Biochemist: How does an antibody grip a mostly helical surface where charged and amide side chains surround small alanines? The polar groups need partners to replace their water, and the alanines offer little to bury. Our target is the helix-hairpin-helix DNA-binding motif class 1 domain-containing protein of Alteromonas lipolytica, possibly just one domain of it.

The target sequence is MTLAMLGGFSQASADSLTMTDEVKQVASTEALLNINTASLEQLMALPGIGKSKAAAIIQYREAQGPFTSIDDLINVKGIGHKMLAKLTGAIEAR

The starting Fv is VH: QVQLQESGPGLVAPSQSLSITCTVSGFSFKVYIDNWVRQPPGKGLEWLGMIRQNGGTTYNSALKSRLSISKDNSKSQVFLKMNSLHTDDTARYYCAREPSPNTDYWGQGTTVTVSS VL: DIVLTQSPASLSASVGETVTITCRASGNIDSRLAWYQQKQGKSPQLLVYYTDLLGDGVPSRFSGSGSGTQYSLKINSLQPDDFGSYYCQHFRGVYTFGGGTKLEIK

Here is the predicted structure of the unmutated complex.
């Protein structure tokens, strides 16, 4: 099911990371956001990433397994090279 | 056009096992999750489990001991097996594929009746 | 596991009316809620995901809302084709459907 793409192990992470304001500021200043563990709200703090794109990132990592490189984001619906260039200084794939 | 088609046994005796095959055609996306859902006659939907593209599975906790989901990517097929059938396992069984959060594809379902 | 309680269980309405169906979760599901439509004799279809995002091809007269444990589906200007059953569904570890709401012609 569409929400089901958040399956399994990401559900437990969501319980521990339920808050948007703190995450949005972290993504913009110092620490890189790990796209393999980030919550929906943390991803939405990234430039150009709304709720739809954040959901797509989570679906991709649930379906394919963890990203091995931030470049793999090009495979996510709605993320092209221009968007990825904007994100490069803000994200990591660990 | 994307099509999912369930193929199952129709009638199965209690205590036996159920095997259903979902065959997917017309699908070109590399990213997806497959789900199994059932619906007893006149009742609501019940999620059974999923299989991710990498083969990882998650099951309905109440049914987990009786369920197995697997796939054969070379044949574009997903399989559901349920052991130790009861008469209340009688239902229409659906497979569904989800290539993105905003899109789903469902088979028409196949009816399985568990009866002596 | 999280239990979803839909209300009402059934609802009669006329074409052109606006209806609201609710879904209550037994614990916080953090907006991870979808709505599905099942027309009589047909397979389910996605309407709404992540509380308020419309599924592909879904008309804008459908809208979702909510947060925490309380969620709603609103259907504006009911069409004849909207009659059938509606299910909420969440995902947190495992997937769970609500019990359904049957929408009938008055």

Structural biologist: Every structure and binding effect here is a prediction, with no measurement behind it. HC and LC denote the antibody's heavy and light chains, each numbered sequentially. The heavy-chain loops start out against target Q59 to Q64, while CDR-L2 meets target K51.

Biochemist: What happens with HC Q53N/D104Q?

Structural biologist: HC Q53, in CDR-H2, hydrogen-bonds backbone to backbone with target A63 and also bonds to Q64. HC D104, in CDR-H3, has no lasting contact. The variant ranks better and becomes the current lead. The pose shifts, but N53 keeps those bonds and Q104 stays off the target, so the contacts don't explain the gain.

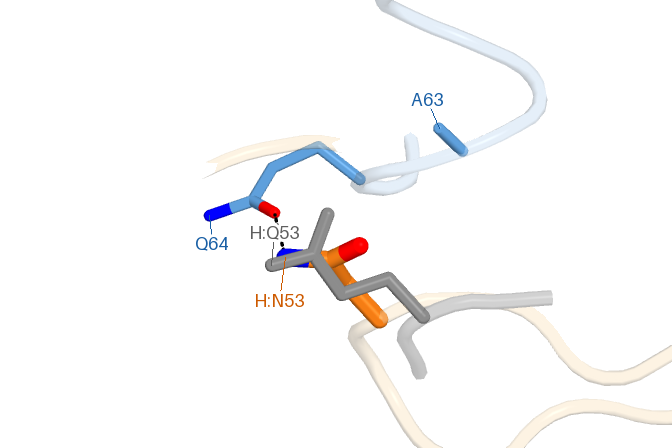
HC Q53N beside target A63 and Q64, with the old side chain gray, the new one orange and target residues blue. Each close-up shows one of several predicted models, with close polar atoms joined by dashes; the description keeps to bonds found in a majority of the models.

Biochemist: And HC N53R with LC L53V?

Structural biologist: HC N53 bonds to target A63 and Q64, and LC L53, in CDR-L2, rests against target K51. The pair is predicted to bind far worse, and we drop it. No reliable pose emerges. Arginine may crowd the backbone pairing, or valine may cover the lysine poorly.

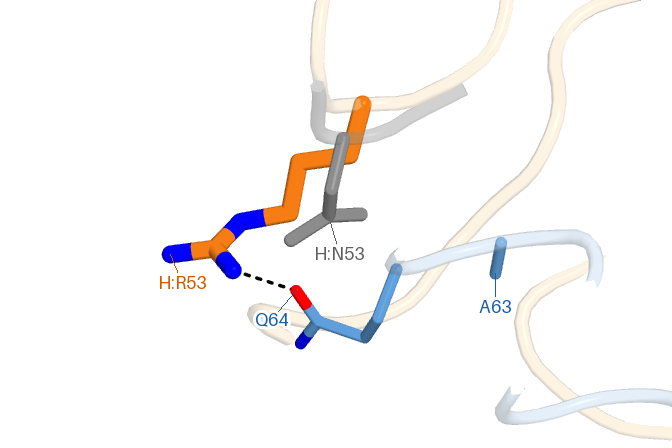
HC N53R with target A63 and Q64.

Biochemist: How does HC M50Y/S100T fare?

Structural biologist: HC M50 in CDR-H2 grazes target E62, and HC S100 in CDR-H3 grazes Q59 and K77. The calculation disfavors the variant, so the lead stands. The replacements remain marginal, and HC P99 gains a backbone hydrogen bond to target Q59. Nothing in those contacts accounts for the decline.

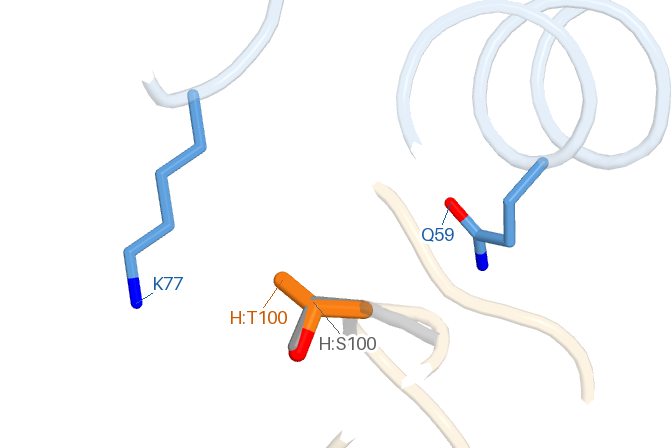
HC S100T with target Q59 and K77.

Biochemist: What about HC N53Q/G56S, both in CDR-H2?

Structural biologist: HC N53 has its bonds to target A63 and Q64, while HC G56 lies off the interface. The variant ranks about the same and isn't kept. Q53 retains the backbone bond but only leans on Q64, and S56 makes no steady contact. This suggests the hydrogen bond to Q64 is dispensable.

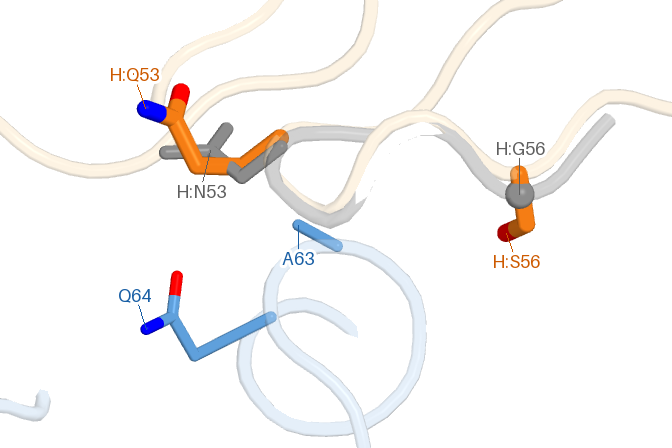
HC N53Q/G56S with target A63 and Q64.

Biochemist: Suppose that loop takes threonines, HC N53T/N54T.

Structural biologist: Beside the bonded HC N53, HC N54 only brushes target A63, Q64 and G65. These mutations are predicted to boost binding, and both carry forward. In a shifted pose, T53 keeps just the backbone bond to A63, T54 lies against Q64, and HC V31 gains contact with A63. The loop may sit more snugly, though neither threonine can be credited alone.

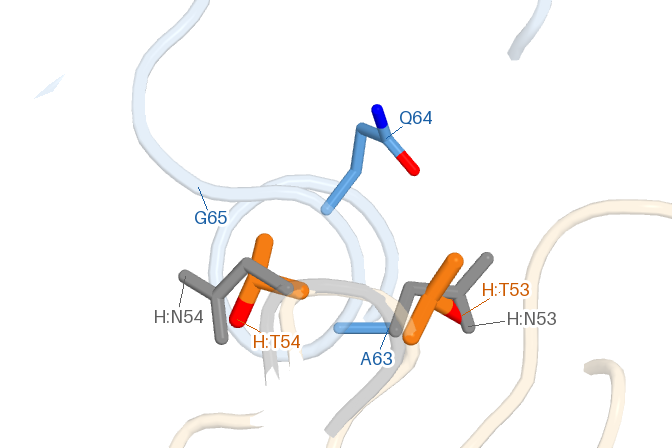
HC N53T/N54T with target A63, Q64 and G65, the old binder overlaid on the new pose.

Biochemist: What does HC Y32W do in CDR-H1?

Structural biologist: The tyrosine makes glancing contact with target A63. With tryptophan the antibody is less likely to bind, by the model, so tyrosine stays. The pose moves, yet W32 still only skims A63. Perhaps the larger ring disturbs the fit without burying anything useful.

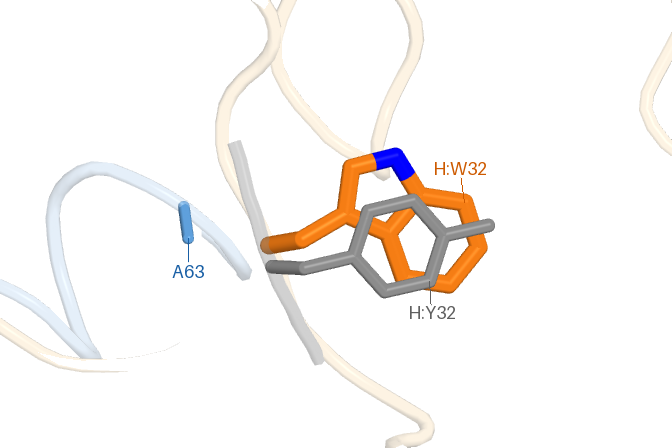
HC Y32W with target A63.

Biochemist: And LC Y95K, in CDR-L3?

Structural biologist: LC Y95 has no persistent target contact. Predicted binding is essentially unchanged, and the current lead remains. Although the pose shifts, lysine finds no steady partner either, which probably explains the indifference.

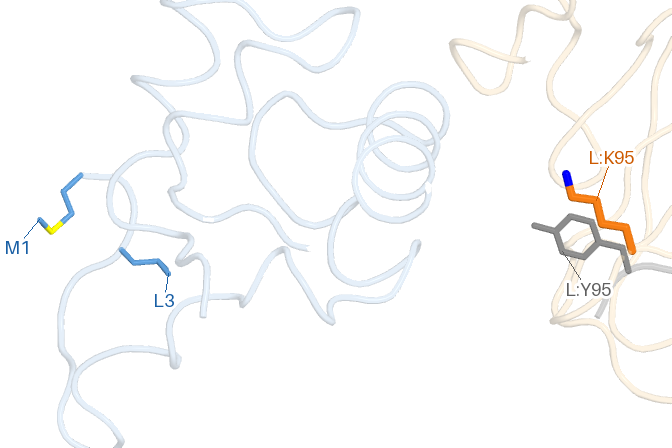
LC Y95K with target M1 and L3.

Biochemist: What comes of HC N102D, in CDR-H3?

Structural biologist: HC N102 just reaches K77, on a target loop. The calculation favors the aspartate, which joins the lead. D102 forms a salt bridge with K77. Since this lone mutation adds a negative charge with almost no change in shape, charge pairing is the likely cause.

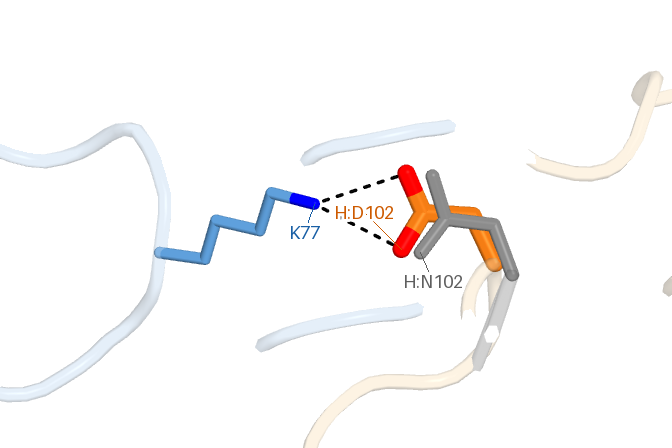
HC N102D with target K77.

Biochemist: How about HC R52K with LC Y49F?

Structural biologist: HC R52, in CDR-H2, lies against target E62 and A63 and forms a salt bridge with E62. Framework residue LC Y49 lightly touches target S52 and A55. The variant ranks worse and is set aside. In the altered pose K52 keeps the packing but loses the bridge, HC I33 leaves E62, and F49 brushes only A55. LC R32 pairs with E62 instead. Lysine may lack the reach and geometry of arginine's guanidinium, though the missing tyrosine hydroxyl could also matter.

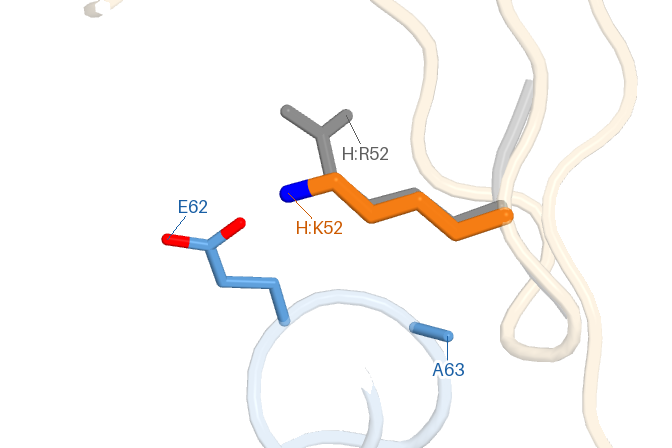
HC R52K with target E62 and A63.

Biochemist: What is the result for HC Y32M/T53L?

Structural biologist: HC Y32 skims target A63, and HC T53 pairs with its backbone. Predicted binding is greatly diminished, so neither mutation survives. The model cannot place this antibody with confidence. Position 53 may prefer neutral polar residues to leucine or arginine, but each of those comes with a second mutation.

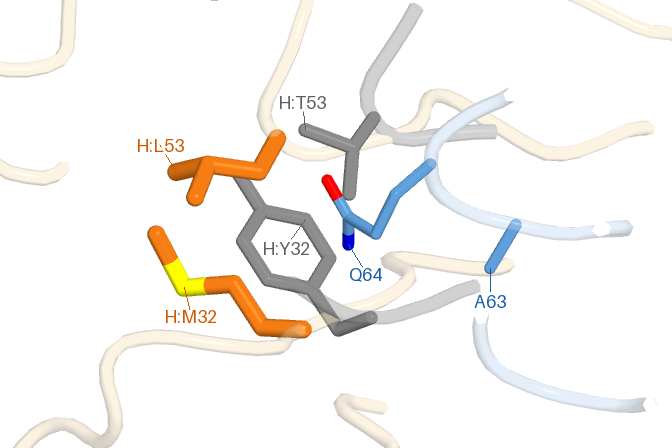
HC Y32M/T53L with target A63 and Q64.

Biochemist: And HC F29E/T54N?

Structural biologist: HC F29, in CDR-H1, doesn't engage the target, while HC T54 rests on target Q64. The variant is predicted to bind better and takes over as the current lead. The restored N54 lies against Q64 and adds a backbone-to-backbone hydrogen bond with A63. Asparagine readily adopts turn conformations, which may allow that bond. E29 makes no steady contact, but could contribute indirectly.

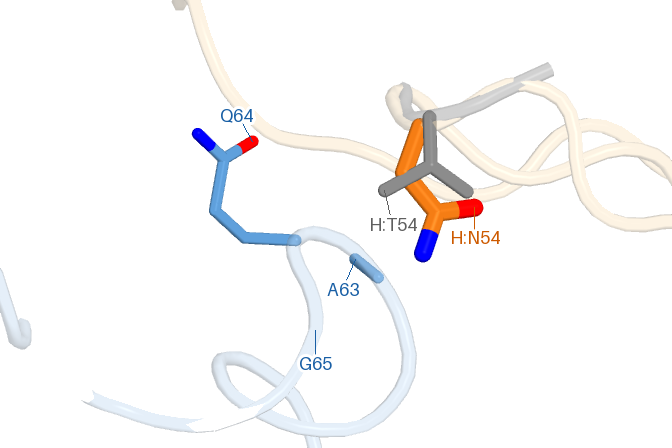
HC T54N with target A63, Q64 and G65.

Biochemist: What follows from LC D52N, in CDR-L2?

Structural biologist: LC D52 forms a salt bridge with target K51. The amide is strongly disfavored by the calculation, and aspartate stays. N52 still hydrogen-bonds to K51, but without the charge pairing, and the bridge from HC R52 to target E62 also disappears. The side chains are nearly the same shape, so the charge appears to be what counts.

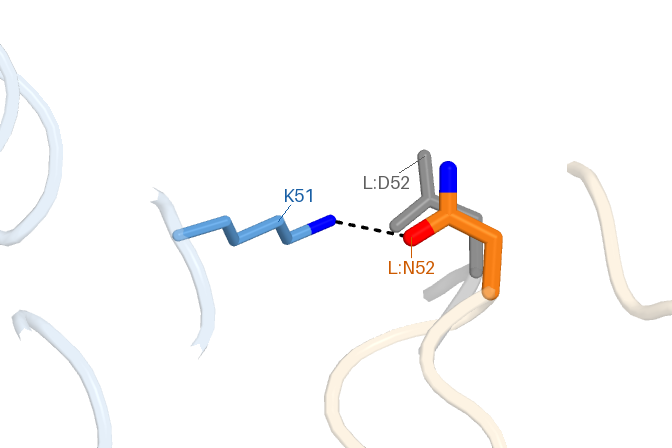
LC D52N with target K51.

Biochemist: Then what about LC T51E/D52Y?

Structural biologist: LC T51 grazes target K51, next to the bridging LC D52. This variant ranks worse, leaving the lead unchanged. E51 takes over the salt bridge and Y52 lies against the lysine. The relocated charge may explain why the decline is milder than with D52N, but the arrangement doesn't seem to match aspartate at 52.

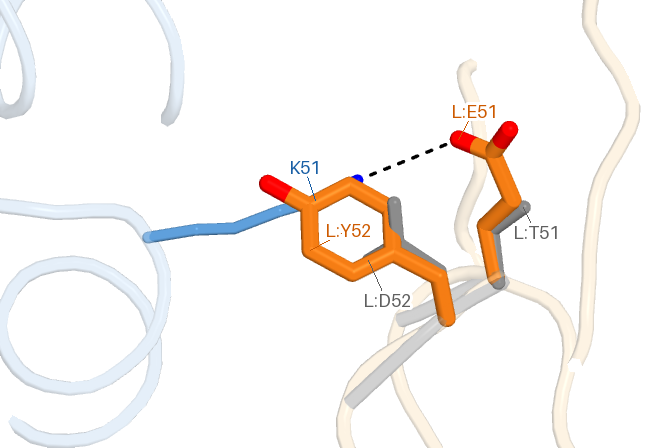
LC T51E/D52Y with target K51, the old binder overlaid on the new pose.

Biochemist: How does HC Y32F/I33A come out?

Structural biologist: In CDR-H1, HC Y32 brushes target Q59 and A63, and HC I33 sits against E62 and A63. By the model, the variant is much less likely to bind, and it is discarded. F32 settles against target Q59, Y60 and A63, HC T53 meets Q64, and LC R32 bridges to E62. However, A33 loses touch with the target, HC R52 lets go of E62, and HC E98 loses its backbone bond to Q59. Isoleucine's bulk plausibly supports this region, though the mutations aren't tested separately.

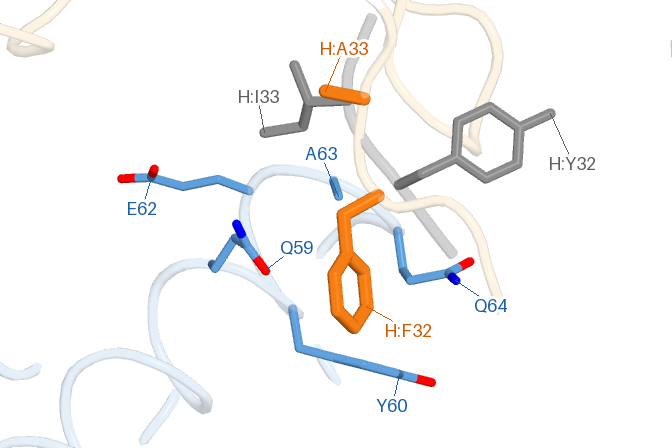
HC Y32F/I33A with target Q59, Y60, E62, A63 and Q64.

Biochemist: And HC E98R with LC T51V?

Structural biologist: HC E98, in CDR-H3, hydrogen-bonds through its backbone to target Q59, and LC T51 is marginal at K51. The combination is predicted to diminish binding and isn't adopted. R98 and V51 preserve those contacts, but the bridges from HC R52 to E62 and HC D102 to K77 vanish, while LC R32 picks up E62. Reversing the charge at 98 may upset the surrounding ion pairs, though valine could share responsibility.

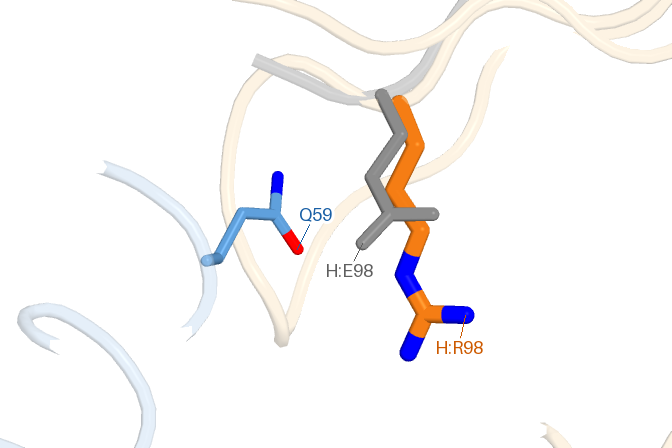
HC E98R with target Q59.

Biochemist: Which design comes out best overall?

Structural biologist: The lead established by HC F29E/T54N. It differs from the start by HC F29E/Q53T/N102D/D104Q and ranks far better, with moderate confidence in its predicted interface.

Its sequence is VH: QVQLQESGPGLVAPSQSLSITCTVSGFSEKVYIDNWVRQPPGKGLEWLGMIRTNGGTTYNSALKSRLSISKDNSKSQVFLKMNSLHTDDTARYYCAREPSPDTQYWGQGTTVTVSS VL: DIVLTQSPASLSASVGETVTITCRASGNIDSRLAWYQQKQGKSPQLLVYYTDLLGDGVPSRFSGSGSGTQYSLKINSLQPDDFGSYYCQHFRGVYTFGGGTKLEIK

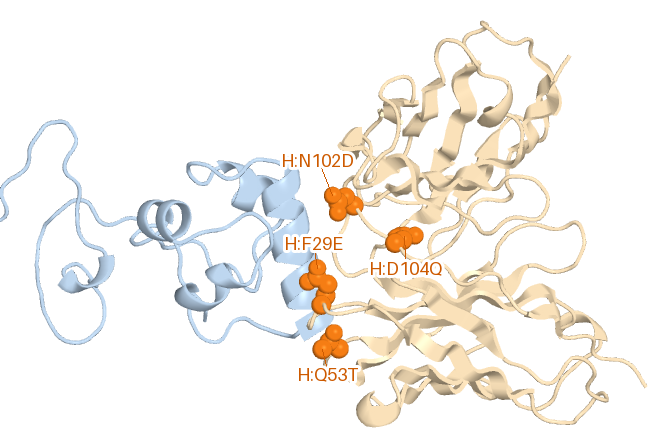
The whole final complex, with the target pale blue, the binder pale orange and side chains that differ from the start as orange spheres.

Biochemist: So what does this target want from a binder?

Structural biologist: The predictions favor well-placed complementary charges: aspartate at LC 52 for target K51, aspartate at HC 102 for K77, and arginine at HC 52 for E62. They also favor backbone pairing with target A63, supplied by the small polar HC T53 and N54. Nonpolar and aromatic side chains complete the fit, with HC V31 and I33 around target A63, HC P101 against A55, A56 and Q59, and LC Y50 and L53 around K51.

They argue against neutralizing or relocating the charge at LC 52, and against tryptophan at HC 32. Less certainly, because the mutations come in pairs, they disfavor shrinking HC I33, putting lysine at HC 52, putting leucine or arginine at HC 53, and reversing the charge at HC 98. New contacts don't appear to compensate when the established salt bridges are lost.